# A nanobody against a bacterial peptidyl-prolyl cis-trans isomerase

The starting design was a 123-residue nanobody that sat with its CDR3 loop in an aromatic pocket of a bacterial peptidyl-prolyl cis-trans isomerase. Nothing was measured experimentally: all structures and effects on binding were computed predictions.

Target sequence: MKINPAAKAAVGAKGGKEEEQHPRPKLALDAAFKKQRSGLEIYVERPGDGRKIEKGSKVTVHYEGWLADSFAPFDSSRAKRKPYTLEQGAGKVIAGWEEALAGVRQGTKLQIRIPAKLAYGPQGVPQMDIPPSANLIFKIEILKVEPPQDTPKNGRARVIA

Starting nanobody: EVQLVESGGGLVQPGGSLRLSCAASGFTFSTYWMSWVRQAPGKGLEWIGTIGPDGSTSYNPSLKSLVTISRDNSKNTLYLQMNSLRAEDTATYYCAAVDLSGFEPLQALLWYWGQGTTVTVSS

Modelled complex:
């Protein structure tokens, strides 16, 4: 089996030769993305039917991330072969992710375009080769959604969501 | 407690020069990335430039010929030199700081911000 690995965050170390090893992502047409009031753009590649993400959910994903202008990849959980786990609403990930994942169901695949103000802003992250005012593109697959730690639903409130 | 205090703002005539300072305390200044950002009245934030712990700089291309950022780690002070000022440079100028040690992709960044110093360019 030959798998063309996705680029890694450190891939830019070797200029143009590293660019030759970065396949550009297949993205939906711009018109297919739905723009939110925040400027976040979302395309649901595949809707999931599993548990809905809510505040406090533990969410495990695979993702791949690119700079929107150049399609240079900057990170990939698939290349690392290690899913990423986050807590929805904890403020530990960039704002575009917090917004994009709200209410999404396990099993969903998303494509999202995140304007810089919902990512790393006017300053960027120079040491990770994320330039100032960089817009980002992600593909995200929701692998697992665990409910927030709260009181289990009892019989009276058995409203199946 | 992290503190960033900008100073050196004021009224300046078009074509003039001004040097802003940002005094930092409450963190290890020499290891932090520092930025200048400005906000003109009624406008959004505009990044001016960033200087790393090693003194390397990057600038907003539209401002590059007009500004110079420097730092003095022995005085915990960040500087912004501005030249050939014009009316459109009227803004509140902010100093900002971030610790990028141990940063991993996806993590939200915690920028610390000063209160800003106002520069008015007017004849």
């Amino acid at each position: 089996m030959k798998i063309n690995p996705a680029a890694k965050a450190a891939v830019g170390a070797k200029g143009g030769k590293e660019e030759e090893q970065h396949p550009r992502p297949k993205l939906a047409l711009d018109a297919a993305f739905k723009k939110q009031r925040s400027g976040l753009e979302i395309y649901v590649e595949r809707p999931g039917d599993g548990r809905k993400i809510e505040k406090g959910s533990k969410v495990t994903v695979h993702y791949e991330g690119w700079l929107a202008d150049s399609f240079a990849p900057f990170d990939s959980s698939r290349a690392k072969r290690k899913p990423y786990t986050l807590e929805q609403g904890a403020g530990k990930v960039i704002a575009g992710w917090e917004e994009a994942l709200a209410g999404v169901r396990q099993g969903t695949k998303l494509q999202i375009r995140i304007p810089a103000k919902l990512a790393y802003g006017p300053q960027g992250v120079p040491q990770m080769d994320i330039p100032p005012s960089a817009n980002l593109i992600f593909k995200i697959e929701i692998l697992k959604v665990e409910p927030p730690q709260d009181t289990p639903k009892n019989g009276r409130a058995r409203v199946i969501a | 407690e992290v503190q960033l205090v900008e100073s050196g703002g004021g009224l300046v005539q078009p074509g003039g020069s001004l040097r802003l300072s940002c005094a930092a305390s409450g963190f290890t200044f020499s290891t932090y990335w520092m930025s200048w950002v400005r906000q003109a009245p009624g406008k959004g934030l505009e990044w001016i430039g960033t200087i790393g712990p090693d003194g390397s700089t990057s600038y907003n291309p539209s401002l590059k010929s007009l500004v110079t950022i420097s730092r003095d780690n022995s005085k915990n002070t960040l500087y912004l030199q501005m030249n050939s000022l014009r009316a459109e440079d009227t803004a509140t100028y902010y100093c900002a700081a971030v610790d990028l040690s141990g940063f991993e992709p996806l993590q939200a960044l915690l920028w610390y911000w000063g209160q800003g110093t106002t520069v008015t360019v007017s004849s």

Numbering is sequential along each chain and follows no antibody scheme.

Binder Leu106 occupied the pocket formed by target Tyr63, Tyr84, Trp97 and Phe138, with its backbone hydrogen-bonded to target Ile94 and Tyr120. Binder Phe103 and Leu109 lay against the target loop running from Tyr120 to Pro132, as did binder Trp33, Trp47 and Trp111. Each round mutated the best design so far, called the reference, and was judged against it.

## Round 1: S35H, A108I and W111R

Adding S35H, A108I and W111R was predicted to make binding much weaker. Binder Ala108 had lain against target Lys92 and Val93, while Trp111 and, marginally, Ser35 had met target Gln123. The variant could not be placed reliably, so crowding and loss of aromatic packing remained only possible causes.

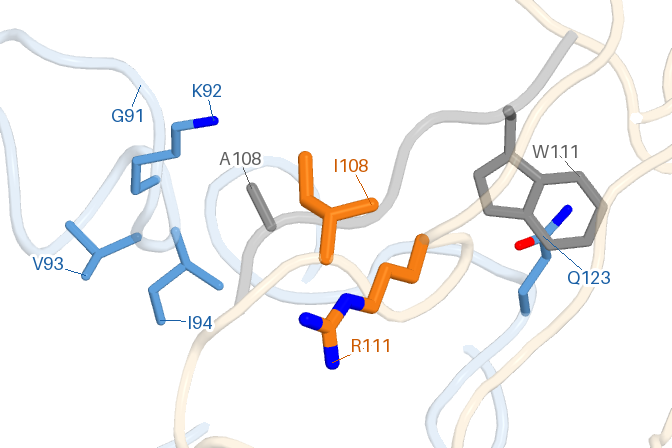
A108I and W111R near target Lys92, Val93 and Gln123, with old side chains gray, new ones orange and target residues blue. Dashes in these pictures mark polar contacts in a single prediction; the description keeps to bonds found in a majority of the models.

## Round 2: F103L and W111L

F103L and W111L within CDR3 strongly disfavored modelled binding. Binder Phe103 had covered target Tyr120, Val125 and Met128, and Trp111 had rested on target Gln123. Leucines may have offered too little surface to replace the rings, but no dependable pose emerged to confirm this.

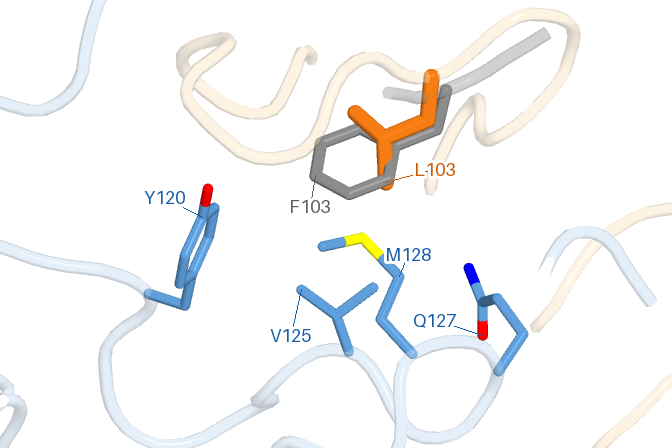
F103L beside target Tyr120, Val125 and Met128.

## Round 3: W111N

The W111N variant, modelled with the target, was seemingly a weaker binder. Its placement was uncertain, but this lone mutation suggested that a small amide could not replace the broad indole against target Gln123. The starting design remained the reference.

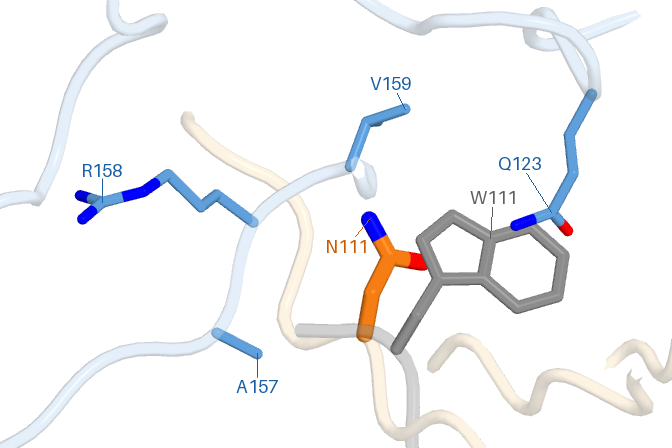
W111N with target Gln123, Ala157, Arg158 and Val159.

## Round 4: F103W and E104R

In this binder, F103W and E104R boosted predicted binding, and both were carried forward. The pose shifted: binder Trp103 met target Asn4 in place of the phenylalanine's former partners, while Arg104, like the glutamate before it, made no lasting contact.

Binder Val37 and Leu100 gained contacts with target Pro122 and Val125, respectively. Binder Pro105 moved from target Asp75 and Met128 to Tyr84, and binder Leu106 left target Tyr63. Neither mutation could be credited alone.

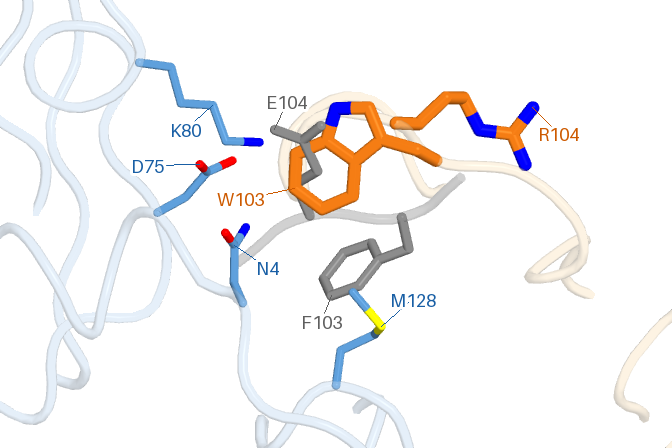
F103W and E104R near target Asn4, Asp75, Lys80 and Met128, with the old binder laid onto the new pose.

## Round 5: S58F

The computed outcome of S58F was a loss of binding, and the reference stood. In CDR2, Ser58 had lacked a stable partner, whereas Phe58 reached target Met1. Binder Val37 gained target Gln123, but binder Trp111 lost target Tyr120. Touching a probably mobile chain end may have been poor compensation.

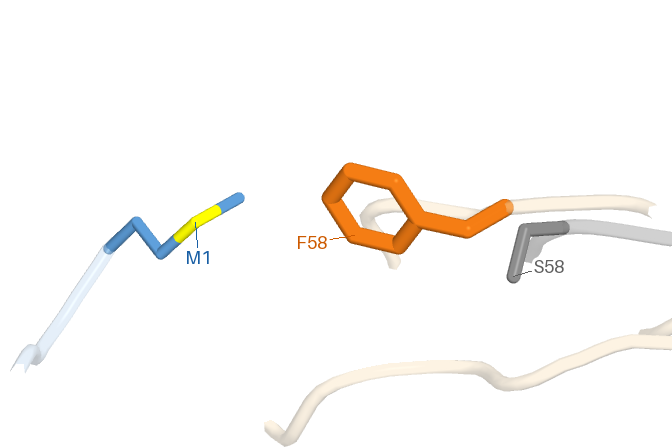
S58F beside target Met1.

## Round 6: P105I and Q107F

With P105I and Q107F, predicted binding stayed about level, and the pair was not retained. In the reference, binder Gln107 had occupied the aromatic pocket, with Pro105 against target Tyr84. The variant sat differently: Ile105 met target Phe74, Asp75 and Ile130, while Phe107 lay on target Lys92 and bonded through its backbone to target Tyr120. The new packing may simply have balanced the old.

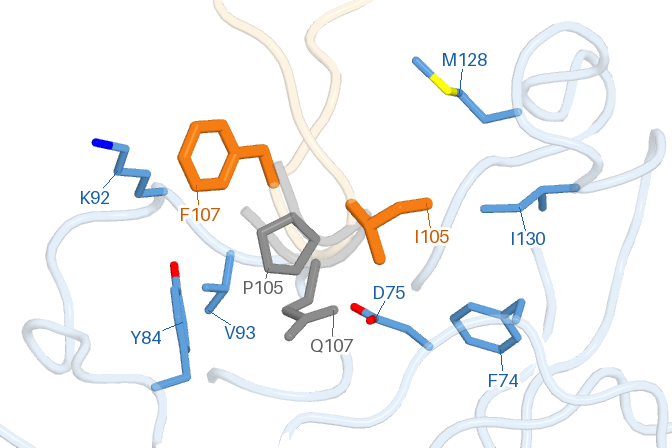
P105I and Q107F among target Phe74, Asp75, Tyr84, Lys92 and Ile130.

## Round 7: L106E, Q107Y and L110D

Introducing L106E, Q107Y and L110D was expected to weaken binding greatly. In the reference, binder Leu106 had touched target Phe74, Tyr120, Met128 and Ile130, and binder Leu110 had covered target Lys92 through Ile94. Carboxylates on these largely nonpolar surfaces were plausibly costly, as was a bulkier replacement for Gln107 in the pocket, although the variant had no trustworthy pose.

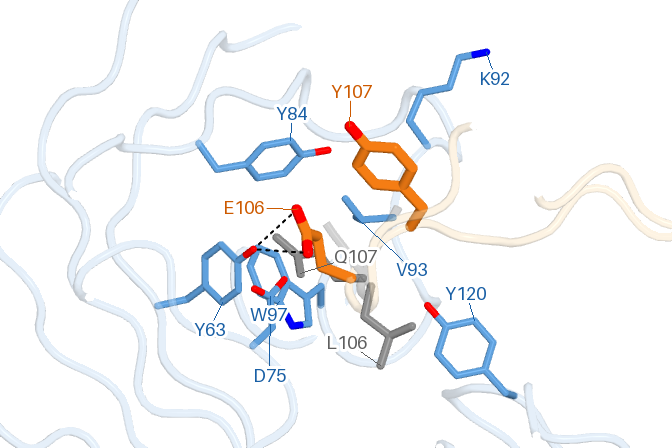
L106E and Q107Y near target Tyr63, Asp75, Tyr84, Trp97 and Tyr120.

## Round 8: P105L and L106T

P105L and L106T within the binding loop heavily disfavored predicted binding. Again the complex could not be modelled with confidence. Replacing binder Pro105, which had rested on target Tyr84, may have loosened the loop, and threonine offered less hydrophobic surface than Leu106. The round 4 design remained the reference.

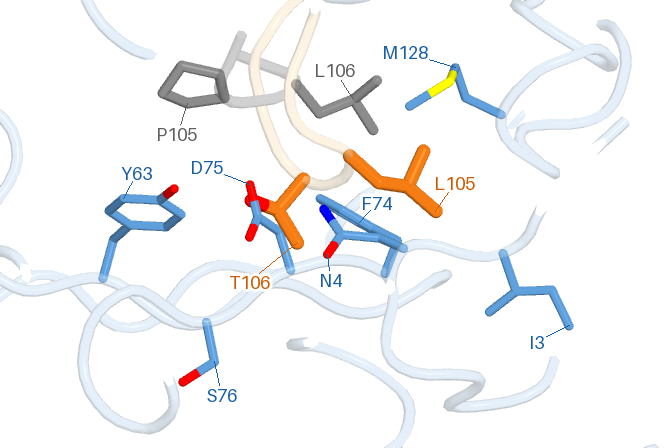
P105L and L106T near target Tyr63, Phe74, Asp75 and Met128, with the variant laid onto the earlier design's pose.

## Round 9: S58F and P105I

The variant carrying S58F and P105I appeared a stronger binder in the model and became the reference. In a shifted pose, binder Phe58 found target Pro126 and Gln127, and position 105 exchanged target Tyr84 for Phe74, Asp75, Tyr120 and Ile130. Binder Trp103 settled onto target Tyr120 and Val125.

Only P105I separated this variant from that of round 5, so isoleucine helped when Phe58 was present. Its branched hydrocarbon probably suited the mostly nonpolar patch and encouraged a pose that gave Phe58 better partners.

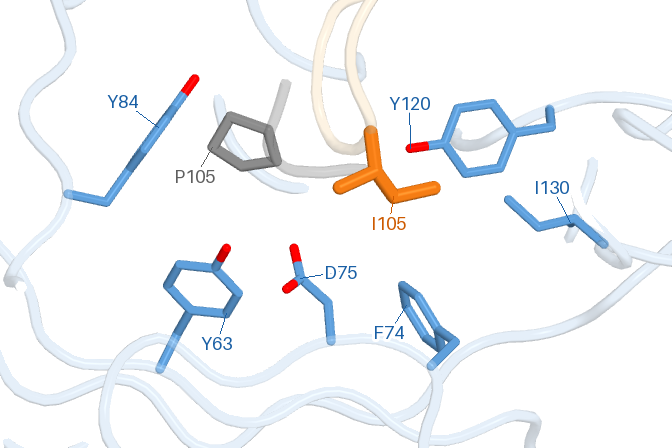
P105I among target Phe74, Asp75, Tyr84, Tyr120 and Ile130.

## Round 10: Q107F

In this background, Q107F boosted computed binding and was kept. Binder Gln107 had by now only grazed the target. Phe107 packed against target Tyr84 and Lys92 and made a backbone hydrogen bond to target Tyr120, while binder Ile105 gained target Met128. A phenyl ring plausibly suited a rim formed by a tyrosine ring and a lysine's hydrocarbon stem.

This design differed from the round 6 variant only by Phe58, so that residue, unfavorable in round 5, was predicted to help here.

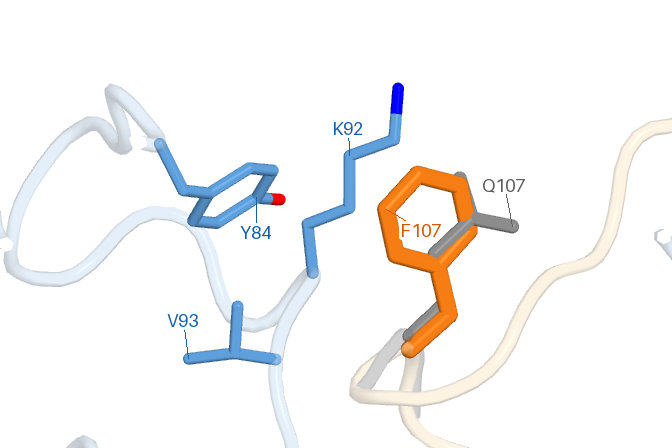
Q107F beside target Tyr84, Lys92 and Val93.

## Round 11: F58K, W103F and F107E

The predicted result of F58K, W103F and F107E was a large loss of binding. Binder Lys58 traded ring packing for a hydrogen bond to the backbone of target Pro126 and a salt bridge with target Asp129. Binder Phe103 lacked tryptophan's contact with target Val125, and binder Glu107 hydrogen-bonded to target Tyr84 but left Lys92. The shifted pose also brought binder Arg104 near the like-charged target Lys82. The new polar bonds apparently did not repay the lost packing and the cost of shedding water.

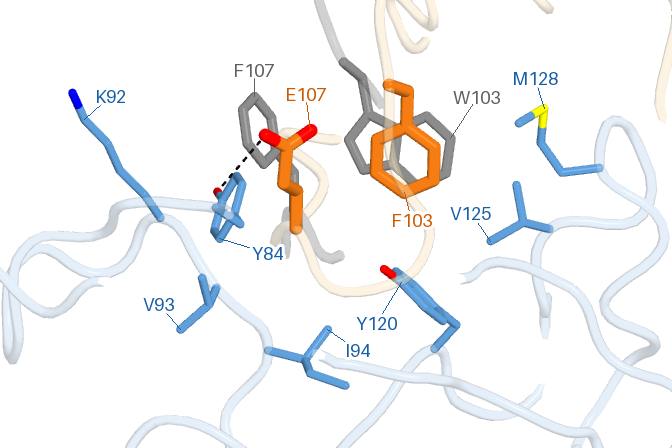
F107E and W103F with target Tyr84, Lys92, Tyr120, Val125 and Met128.

## Round 12: S35G, P53A and R104T

With S35G, P53A and R104T, modelled binding fell sharply. The original residues had made little or no contact, and binder Thr104 even added a hydrogen bond to target Asp75. However, the pose moved, and framework Val37, Leu45 and Trp47 lost target Gln123, Pro122 and Pro132, respectively. Gly35 and Ala53 had no steady partners but may have made the binder more flexible.

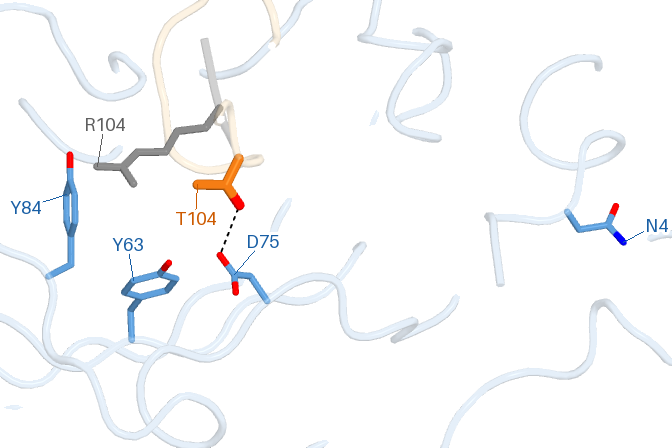
R104T near target Asn4, Tyr63, Asp75 and Tyr84.

## Round 13: P53I

Adding P53I was predicted to weaken binding, leaving the round 10 design as the reference. Neither residue engaged the target consistently, yet the pose shifted and binder Ile105 lost target Met128. Direct contacts did not explain the result; proline may have supported the shape of CDR2.

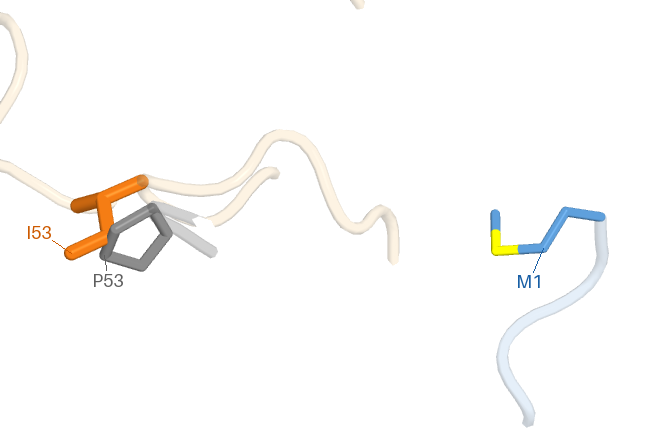
P53I with target Met1.

## Round 14: T57V, S101T and L110R

T57V, S101T and L110R within the binding loops favored computed binding, and all were carried forward. Binder Leu110 no longer had a regular partner, whereas Arg110 hydrogen-bonded to the backbone of target Gly91, a natural role for a long donor side chain. Binder positions 57 and 101 still made no persistent contact, and Phe107 lost its backbone bond to target Tyr120. The arginine offered the most visible explanation but was not tested alone.

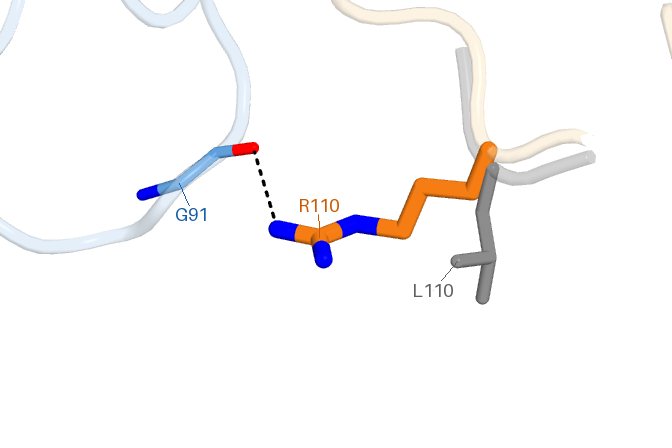
L110R beside target Gly91.

## Round 15: V57N and L106Y

The V57N and L106Y variant, modelled in the complex, seemed a far weaker binder. Binder Asn57, like the valine, had no steady partner. Binder Tyr106 hydrogen-bonded to target Tyr63 but lost leucine's packing with target Tyr84 and Phe138 and its backbone bond to Tyr120. The pocket probably accommodated the longer, polar-tipped ring poorly.

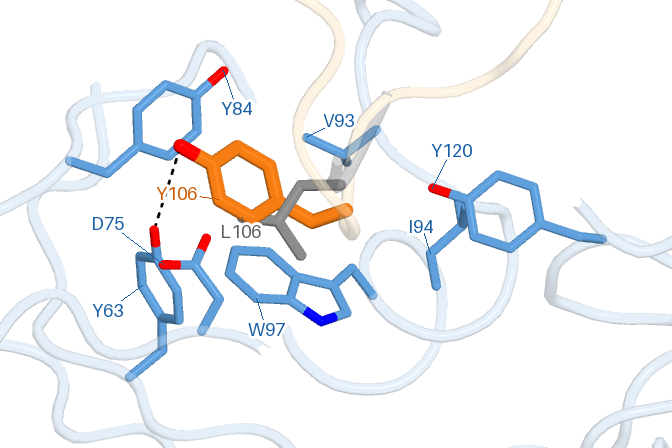
L106Y among target Tyr63, Tyr84, Ile94, Trp97 and Tyr120.

## Round 16: F58S and L106I

In this binder, F58S and L106I greatly reduced predicted binding. Binder Phe58 had lain against target Ala7, Pro126 and Gln127, whereas serine only brushed the latter pair. Binder Ile106 kept the pocket's aromatic partners but lost the backbone bond to target Tyr120, which passed to its neighbors. Lost ring packing, altered branching in the pocket, or both could have been responsible.

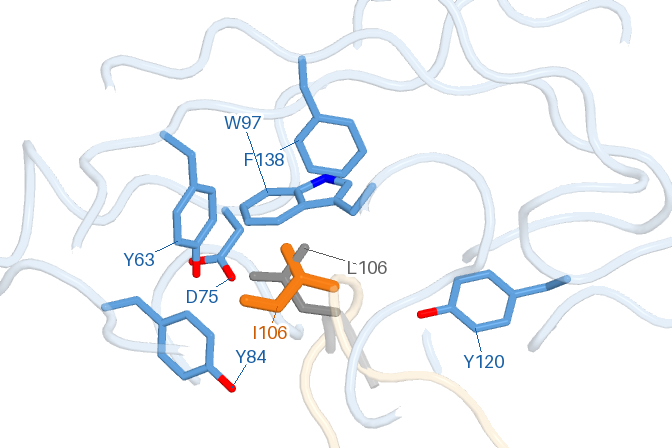
L106I among target Tyr63, Tyr84, Trp97, Tyr120 and Phe138.

## The final design

The round 14 design was the best overall, carrying T57V, S58F, S101T, F103W, E104R, P105I, Q107F and L110R. It was predicted to bind far better than the starting design, with a confidently modelled interface.

Final nanobody: EVQLVESGGGLVQPGGSLRLSCAASGFTFSTYWMSWVRQAPGKGLEWIGTIGPDGSVFYNPSLKSLVTISRDNSKNTLYLQMNSLRAEDTATYYCAAVDLTGWRILFALRWYWGQGTTVTVSS

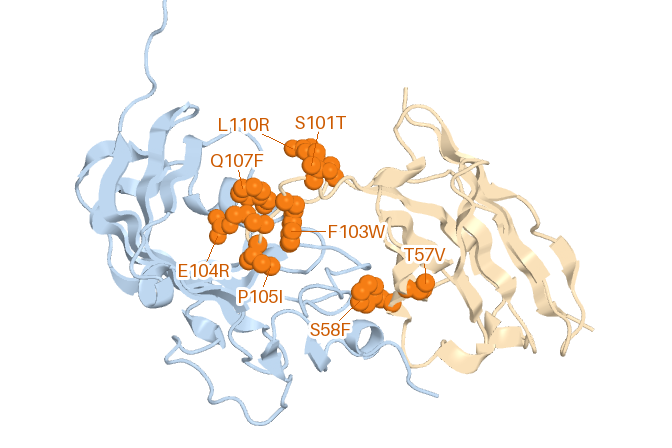
The final complex, with the target pale blue, the binder pale orange and side chains that differ from the start as orange spheres.

## What this target wants from a binder

The predictions favored leucine at binder position 106, seated in the aromatic pocket with its backbone bonded to target Ile94 and Tyr120. Around it they favored hydrophobic packing: Ile105 by target Phe74 and Ile130, Phe107 by target Lys92, and Trp103 by target Tyr120 and Val125. Along the target loop, they favored Trp111 against Gln123 and, with Ile105 and Phe107 present, Phe58 against Pro126 and Gln127. Binder Trp33, Val37, Leu45, Trp47 and Trp113 also lined that loop but were never varied.

Arginines at binder positions 104 and 110 belonged to favored combinations, although neither was isolated. In the final model, Arg104 bonded to target Tyr63 and formed a salt bridge with Asp75 despite nearby target Lys80, while Arg110 reached the backbone of target Gly91.

The predictions disfavored replacing binder Trp111 or Pro53, every combination that altered Leu106, and those that put acidic residues at 106, 107 or 110. Overall, they favored preserving nonpolar packing over exchanging it for new polar bonds.